# Tuning an antibody against a dynein light chain

The starting design is an antibody Fv modelled against a dynein light chain from Trichinella. Below, "heavy" and "light" always mean the antibody's chains, and residues are numbered sequentially along each chain, without an antibody numbering scheme.

Target sequence: MSDHLEKFEKSLSEKYSRNVVILCQEMPNRYVALAVHVAAKGINRELPMEKIVDRIVEACTRAKGHSHWNCIAAPRFGFDVSYAEEYMLQFKIDNHSFLLFRTKEKCGNGEEE

Starting design: VH: QVQLVQSGAEVKKPGSSVKVSCKASGGSLRYSIISWVRQAPGQGLEWMGWILPVIGATNYAQKFQGRVIITADESSNTAYMELNSLKSEDTAVYYCAKAPISYPSGGSIIFDGALDIWGQGTMVTVSS VL: DIVLTQTPLSLPVSLGDQASISCRSSQSLLHSDGNNYLHWYLQKPGQSPKLLIYKASNRFSGVPDRFSGSGSGTDFTLKISRVEAEDLGVYFCSQSLDFNSITFGAGTKLELK

Co-folded model of the target and the binder:
Amino acid sequence: MSDHLEKFEKSLSEKYSRNVVILCQEMPNRYVALAVHVAAKGINRELPMEKIVDRIVEACTRAKGHSHWNCIAAPRFGFDVSYAEEYMLQFKIDNHSFLLFRTKEKCGNGEEE
Amino acid sequence: QVQLVQSGAEVKKPGSSVKVSCKASGGSLRYSIISWVRQAPGQGLEWMGWILPVIGATNYAQKFQGRVIITADESSNTAYMELNSLKSEDTAVYYCAKAPISYPSGGSIIFDGALDIWGQGTMVTVSS
Amino acid sequence: DIVLTQTPLSLPVSLGDQASISCRSSQSLLHSDGNNYLHWYLQKPGQSPKLLIYKASNRFSGVPDRFSGSGSGTDFTLKISRVEAEDLGVYFCSQSLDFNSITFGAGTKLELK
């Protein structure tokens, strides 16, 4: 809701010529920008949503070591979150909903940071 | 194959609360959306809400907002639904159900909202 | 809320008949990803509901091919080519286009004449 969030959201929407809405952000702006970039390009290329979420996870994993990144896509959803300690981003591009989050307990070989 | 087993039937008085459990075996609930759906006697199905255990995310149907609490305990692989301020019209069979994971590829998940595995149901009777 | 209207509410049949059940939505269930977020369930007497068809036309694993789903947008149909005794029960359509407000039709009871 803050002015900073609205300006960031607007800049992303303009950059990709899509309606980008950030519903909940608990991660640095660089990861938000990365996730939106990958999602918007995938949508513009009309990739299957499965490939779009795969590409988001891959991009975030490269950006933050071998972290346990997860991305969920659905047509429409919103929720209350009580989770406290991992990166989390809920965003929409037009009518595509995404939830991106990092977990510590994933079986990956990544190191804790 | 995941199986969902629910707690037993309960008889409750108006104004009290009920907490129904839904234990999974054969797979983790961690990355599954778990929905709660109820069915009053002779009636249709009514969605109450869901939880995504990995991050504790919940969503509740507007009708139940403020009365329902859905939780999950990952160590016991069990989801719970608590309904407060019970009324006679809350008499129903309560089901837990999970959505399939369409593309579980290294943390990539698509939920389409279809409910593929259902618990056996828990009858909750609210009577004075 | 998205309202789903099923017709008929009761469908008496003889074994071997073809059966057809309609589900009409108050708004389109077709998402820009090309999928219709409508699902069909069967609840046999004394049992939990079981998934038959997801996303309008996809048979769930283990569902006999005598079941087929069709339709798009607001109008959907479930067909049973040859009714068997094990098919008797109540059929529900459900939508998940709005994951914040999943809804069900009132049900269609398939019963012997």
């Amino acid at each position: 809701m803050s002015d900073h969030l609205e300006k960031f959201e607007k800049s992303l929407s303009e950059k990709y010529s899509r309606n980008v809405v950030i519903l909940c952000q608990e991660m640095p702006n660089r990861y938000v920008a990365l996730a939106v970039h990958v999602a918007a390009k995938g949508i513009n290329r009309e990739l299957p949503m499965e490939k779009i979420v795969d590409r988001i996870v891959e991009a975030c994993t490269r950006a933050k070591g071998h972290s346990h990144w997860n991305c969920i896509a659905a047509p429409r959803f919103g929720f209350d979150v009580s989770y406290a300690e991992e990166y989390m981003l809920q965003f929409k591009i037009d009518n595509h909903s995404f939830l991106l989050f990092r977990t510590k307990e994933k079986c990956g070989n990544g190191e804790e940071e | 194959q995941v199986q969902l087993v629910q707690s037993g039937a309960e008889v409750k008085k108006p104004g009290s609360s009920v907490k129904v459990s839904c234990k999974a075996s054969g797979g983790s609930l961690r990355y599954s959306i778990i929905s709660w759906v109820r069915q009053a006697p002779g009636q249709g199905l009514e969605w109450m809400g869901w939880i995504l255990p990995v991050i504790g995310a919940t969503n509740y149907a507007q009708k139940f907002q403020g009365r329902v609490i859905i939780t999950a305990d990952e160590s016991s692989n069990t989801a719970y639904m608590e309904l407060n301020s019970l009324k006679s019209e809350d008499t129903a069979v309560y089901y837990c159900a999970k959505a399939p994971i369409s593309y579980p590829s290294g943390g990539s998940i698509i939920f389409d909202g279809a409910l593929d595995i259902w618990g056996q149901g828990t009858m909750v009777t609210v009577s004075s | 809320d998205i309202v789903l209207t099923q017709t008929p509410l009761s469908l008496p049949v003889s074994l071997g008949d073809q059966a057809s059940i309609s589900c009409r939505s108050s708004q389109s269930l077709l998402h820009s990803d090309g999928n219709n977020y409508l699902h069909w369930y069967l609840q046999k007497p004394g049992q939990s509901p079981k998934l038959l068809i997801y996303k309008a036309s996809n048979r769930f694993s283990g569902v006999p091919d005598r079941f087929s789903g069709s339709g798009s947008g607001t109008d959907f149909t479930l067909k049973i080519s040859r009714v068997e005794a094990e098919d008797l029960g109540v059929y529900f359509c459900s939508q998940s286009l709005d994951f914040n407000s999943i809804t069900f039709g009132a049900g269609t009871k398939l019963e012997l004449k």

CDR-H3 lies along a target strand, with heavy G107, I109 and F111 making backbone hydrogen bonds to target C71 and A73. Between them, heavy S108 and I110 face a target helix. CDR-H2 covers a hydrophobic patch that includes target F79, L99 and F101, while the light chain meets target P75 through G78.

The structures, and whether each mutation helps or hurts binding, are computed predictions that no measurement has confirmed. Each variant is built on and compared with the best design so far, the incumbent.

## Heavy R30Y/G106S/I110F

Q: After heavy R30Y/G106S/I110F, does the antibody bind more or less avidly?

A: Apparently neither; predicted binding looks unchanged. Heavy F110 keeps target M49 and E50 but trades V53 for A73, and light K55 gains a salt bridge to target E50. The other mutated positions had only glancing contacts. The starting design remains the incumbent.

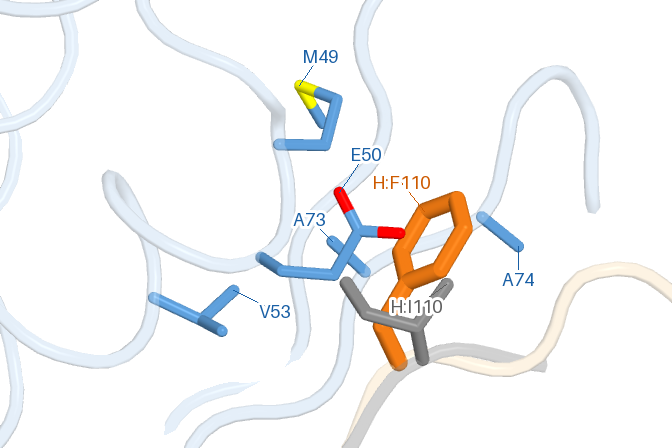
Heavy I110F near target M49, E50, V53 and A73, with the old side chain gray, the new one orange and target residues blue. Here and below, any dashes link polar atoms that lie close in one sampled model; some don't hold up in repeat predictions, and the text doesn't count them.

## Heavy Y103R/I109L

Q: If heavy Y103R/I109L were made, would binding suffer?

A: No, it is expected to hold steady. Like isoleucine, heavy L109 rests on target I72 and bonds to the strand through its backbone, while heavy R103 only grazes target N70. Neither mutation is kept.

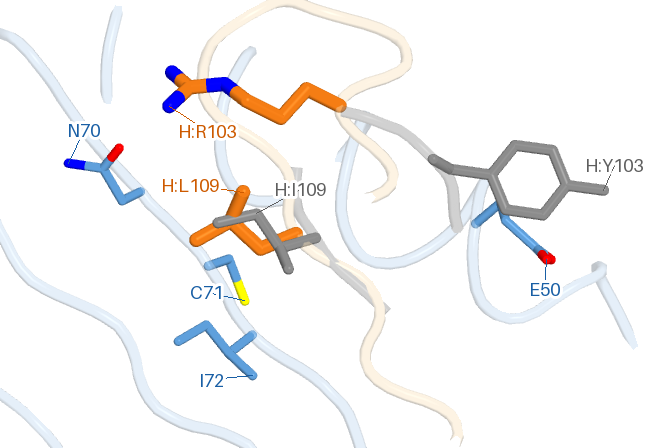
Heavy I109L and Y103R with target E50, N70, C71 and I72.

## Heavy A57G/Y103R/I110V

Q: Suppose heavy A57G/Y103R/I110V were introduced. What would happen to binding?

A: It is predicted to improve. Heavy G57 gives up alanine's packing on target F79, but nearby heavy I55 now reaches target V81, perhaps because the loop can settle closer. Heavy R103 meets target E50, and the smaller heavy V110 retains the helix contacts. No single mutation can take the credit, and all three enter the new incumbent.

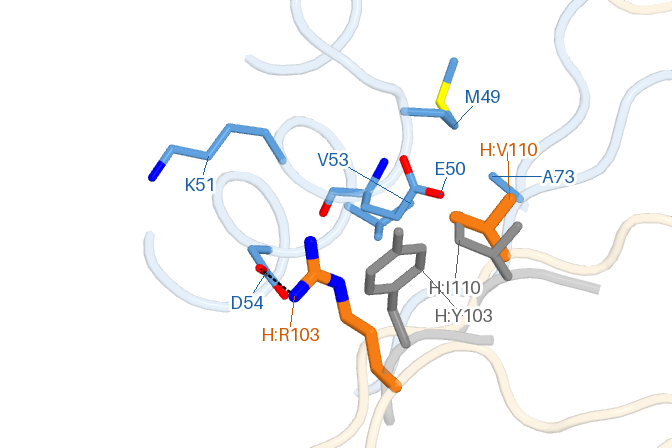
Heavy I110V and Y103R beside target M49, E50, V53 and D54.

## Heavy Y31F and light N100D

Q: Is the interaction likely to be reinforced by heavy Y31F with light N100D?

A: No, the prediction leaves it as is. Heavy F31 sits against target N70 and F101 without needing tyrosine's hydroxyl. Light D100 loses its packing on target G78 but keeps the hydrogen bond to that backbone. The incumbent stands.

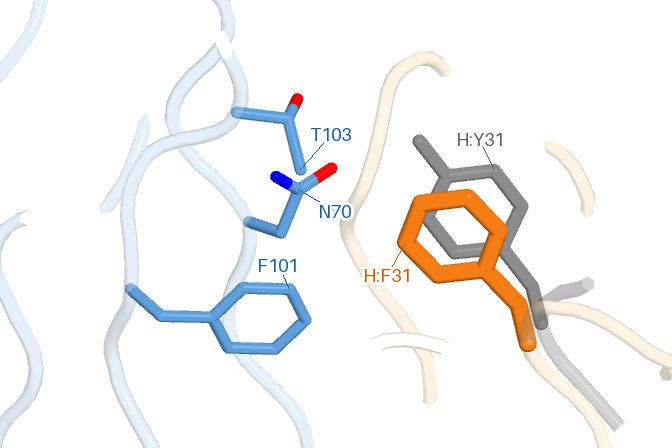
Heavy Y31F with target N70, F101 and T103.

## Heavy G57I

Q: After heavy G57I, does the antibody bind more or less avidly?

A: Less avidly, the modelling suggests. The isoleucine lies against target F79 and V81, but heavy I55 loses those same partners, and heavy T58 loses its backbone bond to target D80. Bulk here seems to displace useful neighbours, so glycine stays.

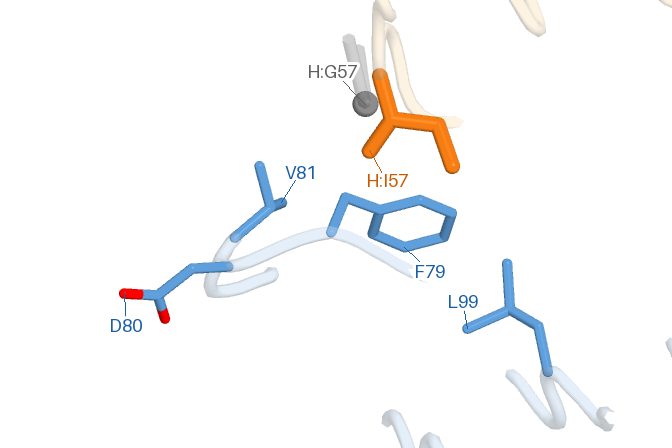
Heavy G57I among target F79, D80 and V81.

## Light F99M

Q: If light F99M were made, would binding suffer?

A: No, predicted binding actually improves. Methionine preserves the backbone bond to target R76 and the contact with target F77. Elsewhere, heavy W50 regains target F77 and heavy S105 bonds to target D54, although light D98 loses a salt bridge to target R76. A flexible side chain may share this surface better than a rigid ring. This variant becomes the incumbent.

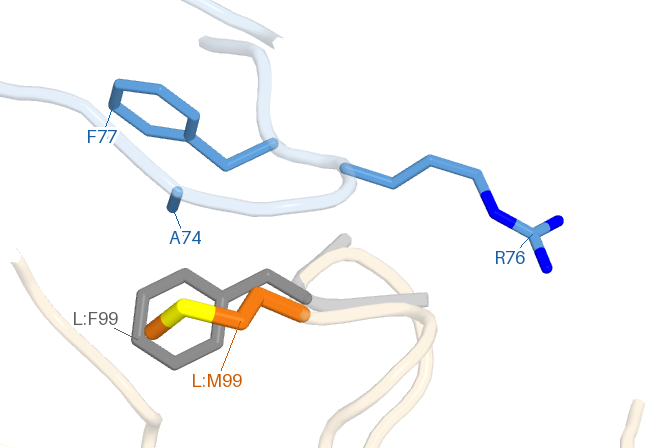
Light F99M next to target A74, R76 and F77.

## Heavy L52G/I101L and light D98S

Q: Suppose heavy L52G/I101L and light D98S were introduced. What would happen?

A: Predicted binding would weaken sharply. No reliable pose emerges, so only the old contacts offer clues. Heavy L52 leaned on target I72 and light D98 on target R76, while heavy I101 had no regular partner. Stripping away the leucine's hydrophobic surface is one plausible cause. The incumbent is retained.

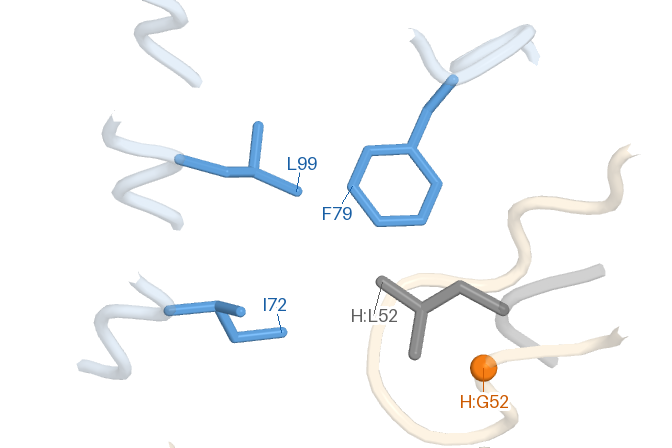
Heavy L52G with target I72, F79 and L99.

## Heavy I55V/G56S/I101R

Q: Is the interaction likely to be reinforced by heavy I55V/G56S/I101R?

A: Yes, it is predicted to be reinforced. Heavy V55 keeps target F79 and F101 while exchanging Y83 and L99 for V81. The backbone of heavy S56 hydrogen-bonds to target S82, and that of heavy R101 to target E113. The light D98 salt bridge also returns. The added polar contacts may help, though their effects cannot be separated. All three mutations carry forward.

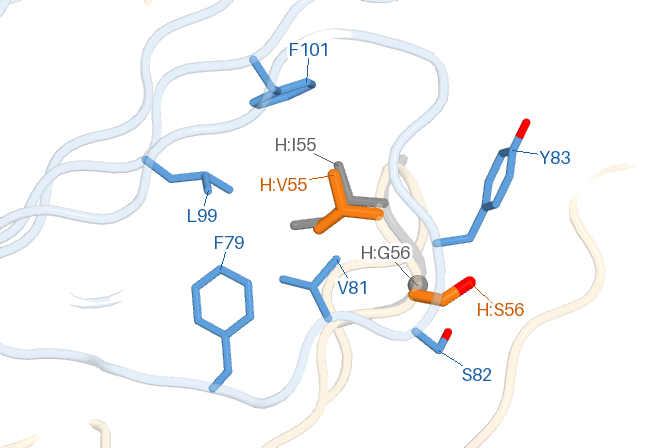
Heavy I55V and G56S with target F79, V81, S82 and F101.

## Heavy R30T/N59S/P100K

Q: After heavy R30T/N59S/P100K, is binding more or less avid?

A: Apparently neither; computed binding is about level. Heavy T30 drops arginine's salt bridges to target E85 and E105, heavy S59 loses the bond to target G78, and heavy K100 finds no lasting partner. New links from heavy R103 to target D54 and from light S32 to target N95 may compensate. The incumbent is unchanged.

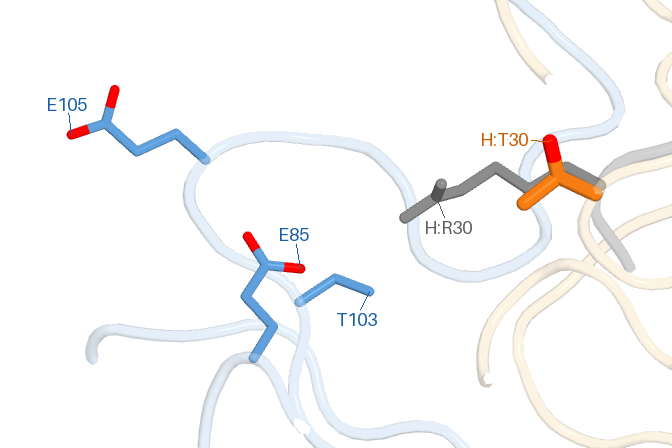
Heavy R30T near target E85, T103 and E105.

## Heavy R103T/S108E and light S96M

Q: If heavy R103T/S108E and light S96M were made, would binding suffer?

A: Yes, it is predicted to suffer badly. Heavy S108 hydrogen-bonded to target D54 and the backbone of V53. Glutamate forfeits those bonds and brings a negative charge up against that aspartate. Since the other mutated positions made only faint contact, this repulsion is the leading suspect. The variant is dropped.

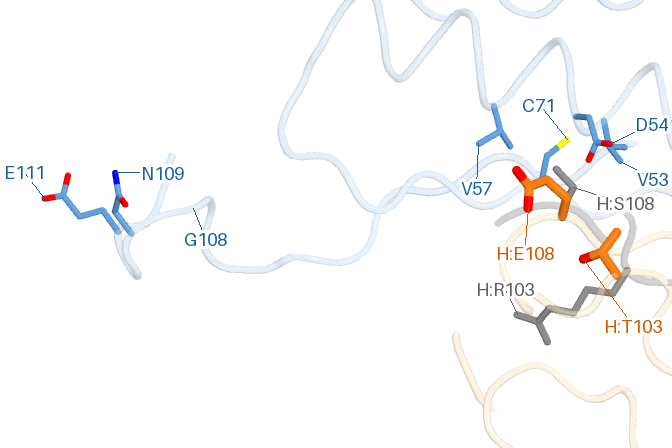
Heavy S108E and R103T with target V53, D54, V57 and E111.

## Heavy P104V and light Y37S/D98Y

Q: Suppose heavy P104V and light Y37S/D98Y were introduced. How would binding respond?

A: It is expected to weaken greatly, and the complex cannot be modelled with confidence. Previously, heavy P104 rested on target E50, light Y37 covered target P75, and light D98 formed a salt bridge with target R76. Disturbing any of these could matter. The incumbent holds.

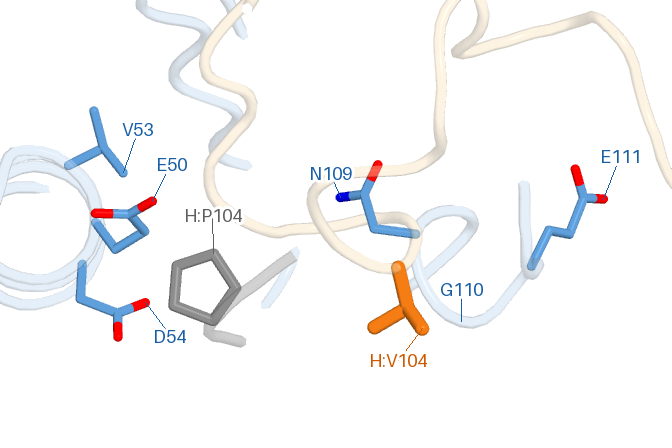
Heavy P104V, laid onto the earlier design's pose, near target E50, V53 and D54.

## Heavy S28Y/S108E/I109L

Q: Is the interaction likely to be reinforced by heavy S28Y/S108E/I109L?

A: No, the prediction has it severely undermined. Heavy S28 was peripheral, and heavy L109 again keeps its strand contacts, although heavy F111 slips off target I72. Heavy E108 once more sits close to target D54, strengthening the case for charge repulsion. None of these mutations is kept.

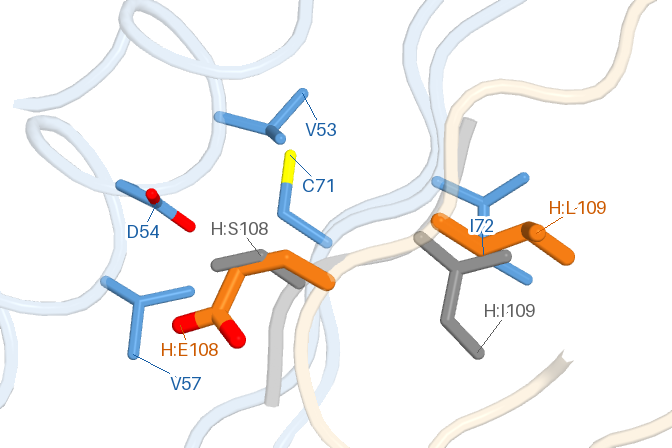
Heavy S108E and I109L beside target V53, D54, C71 and I72.

## Heavy G57D/T58N/G107F

Q: After heavy G57D/T58N/G107F, does the antibody bind more or less avidly?

A: Far less avidly, by prediction. Heavy D57 gains a hydrogen bond to target D80, but heavy N58 loses threonine's backbone pairing with that residue and heavy V55 leaves target F79, echoing heavy G57I. Heavy F107 still bonds to target C71, so the contacts do not reveal its role. The incumbent stays.

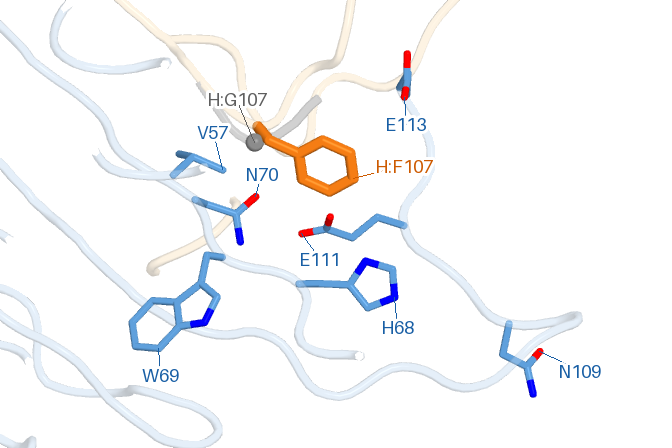
Heavy G107F with target V57, H68, W69 and N70.

## Heavy S56D/F111H/D116T

Q: If heavy S56D/F111H/D116T were made, would binding suffer?

A: Yes, modelled binding suffers. Heavy D56 still bonds to target S82, and heavy T116 removes a like charge near target E113. However, the more polar heavy H111 loses target I72 while keeping its backbone bond, and heavy V55 loses target F79. The missing hydrophobic contact probably outweighs the electrostatic relief. The variant is set aside.

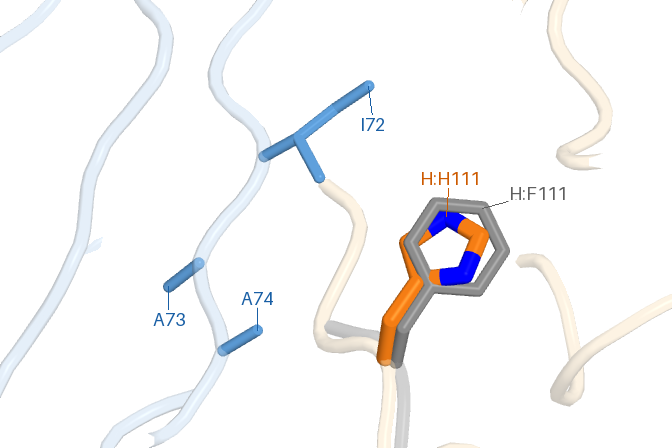
Heavy F111H alongside target I72, A73 and A74.

## Heavy S56G and light Y37N/S96T

Q: Suppose heavy S56G and light Y37N/S96T were introduced. What would happen to binding?

A: It is predicted to fall steeply. Heavy G56 loses the bond to target S82. Light N37 merely brushes target P75, and light T96 drifts off it. Aromatic rings pack well against proline, so losing the tyrosine may be costly, though its effect is not isolated. The incumbent remains.

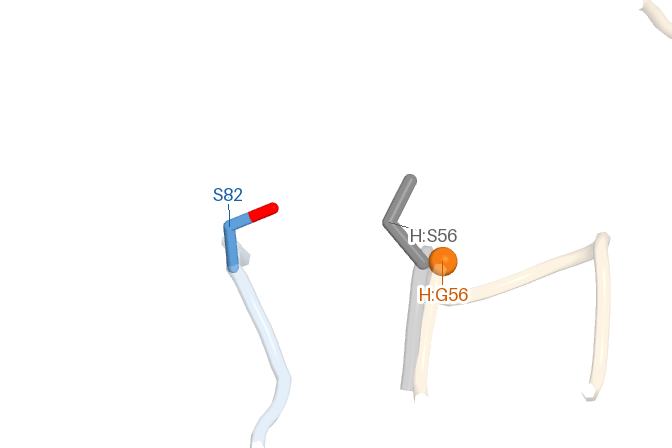
Heavy S56G beside target S82.

## Heavy G106S

Q: Is the interaction likely to be reinforced by heavy G106S?

A: No, it is expected to stay as is. Neither glycine nor serine engages the target consistently here. Elsewhere, heavy R103 gains a salt bridge to target D54 as heavy R30 loses one to target E105. The incumbent keeps its glycine.

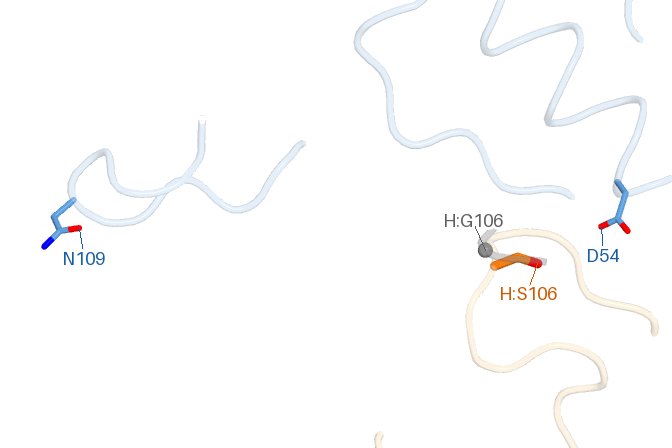
Heavy G106S with target D54 and N109.

## Heavy R30K and light S96G

Q: After heavy R30K and light S96G, does the antibody bind more or less avidly?

A: More avidly, the prediction suggests. Neither new residue holds a steady contact, and the salt bridges from heavy R30 and light D98 disappear. However, light L97 now settles onto target P75 and R76 and forms a backbone bond with the latter. The neighbouring glycine may let CDR-L3 fit more closely, though it was not tried alone. Both mutations are kept.

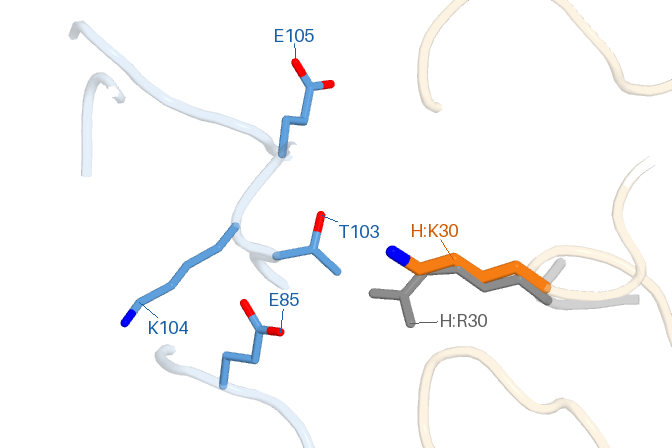
Heavy R30K near target E85, T103 and E105.

## The resulting design

The best design carries heavy R30K/I55V/G56S/A57G/I101R/Y103R/I110V and light S96G/F99M. It is predicted to bind far better than the starting design, with a confidently modelled interface.

Final design: VH: QVQLVQSGAEVKKPGSSVKVSCKASGGSLKYSIISWVRQAPGQGLEWMGWILPVVSGTNYAQKFQGRVIITADESSNTAYMELNSLKSEDTAVYYCAKAPRSRPSGGSIVFDGALDIWGQGTMVTVSS VL: DIVLTQTPLSLPVSLGDQASISCRSSQSLLHSDGNNYLHWYLQKPGQSPKLLIYKASNRFSGVPDRFSGSGSGTDFTLKISRVEAEDLGVYFCSQGLDMNSITFGAGTKLELK

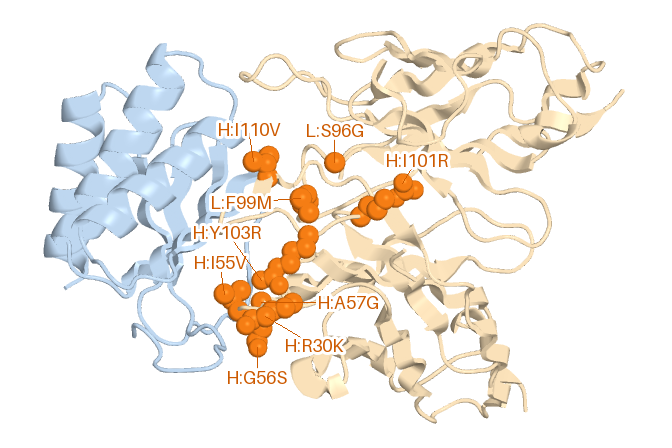
The whole final complex, with the target pale blue, the antibody pale orange and side chains that differ from the start as orange spheres.

## What this target wants

The predictions favor backbone pairing supported by hydrophobic packing. Heavy G107, I109 and F111 pair with target C71 and A73, with the latter two side chains covering target I72. Leucine appears tolerable at heavy 109, while histidine at heavy 111 is suspect. Facing the helix, the favored arrangement is a small hydrogen-bonding serine at heavy 108 and a hydrophobic residue such as valine at heavy 110.

In CDR-H2, the predictions favor nonpolar heavy W50, L52, V54 and V55 over the patch around target F79 and F101. Serine at heavy 56 offers a polar neighbour to target S82, and glycine at heavy 57 seems to leave room for heavy T58 to pair with target D80. On the light chain, they favor H31 and aromatic Y37 against target P75, flexible M99 against target F77, and probably G96, which may help light L97 reach target R76.

The changes to avoid are bulk at heavy 57 and, judging from combined mutations, a negative charge at heavy 108 or smaller replacements for heavy L52 and light Y37. Peripheral salt bridges come and go without tracking predicted binding, so preserving the backbone bonds and the packing around them looks like the better priority.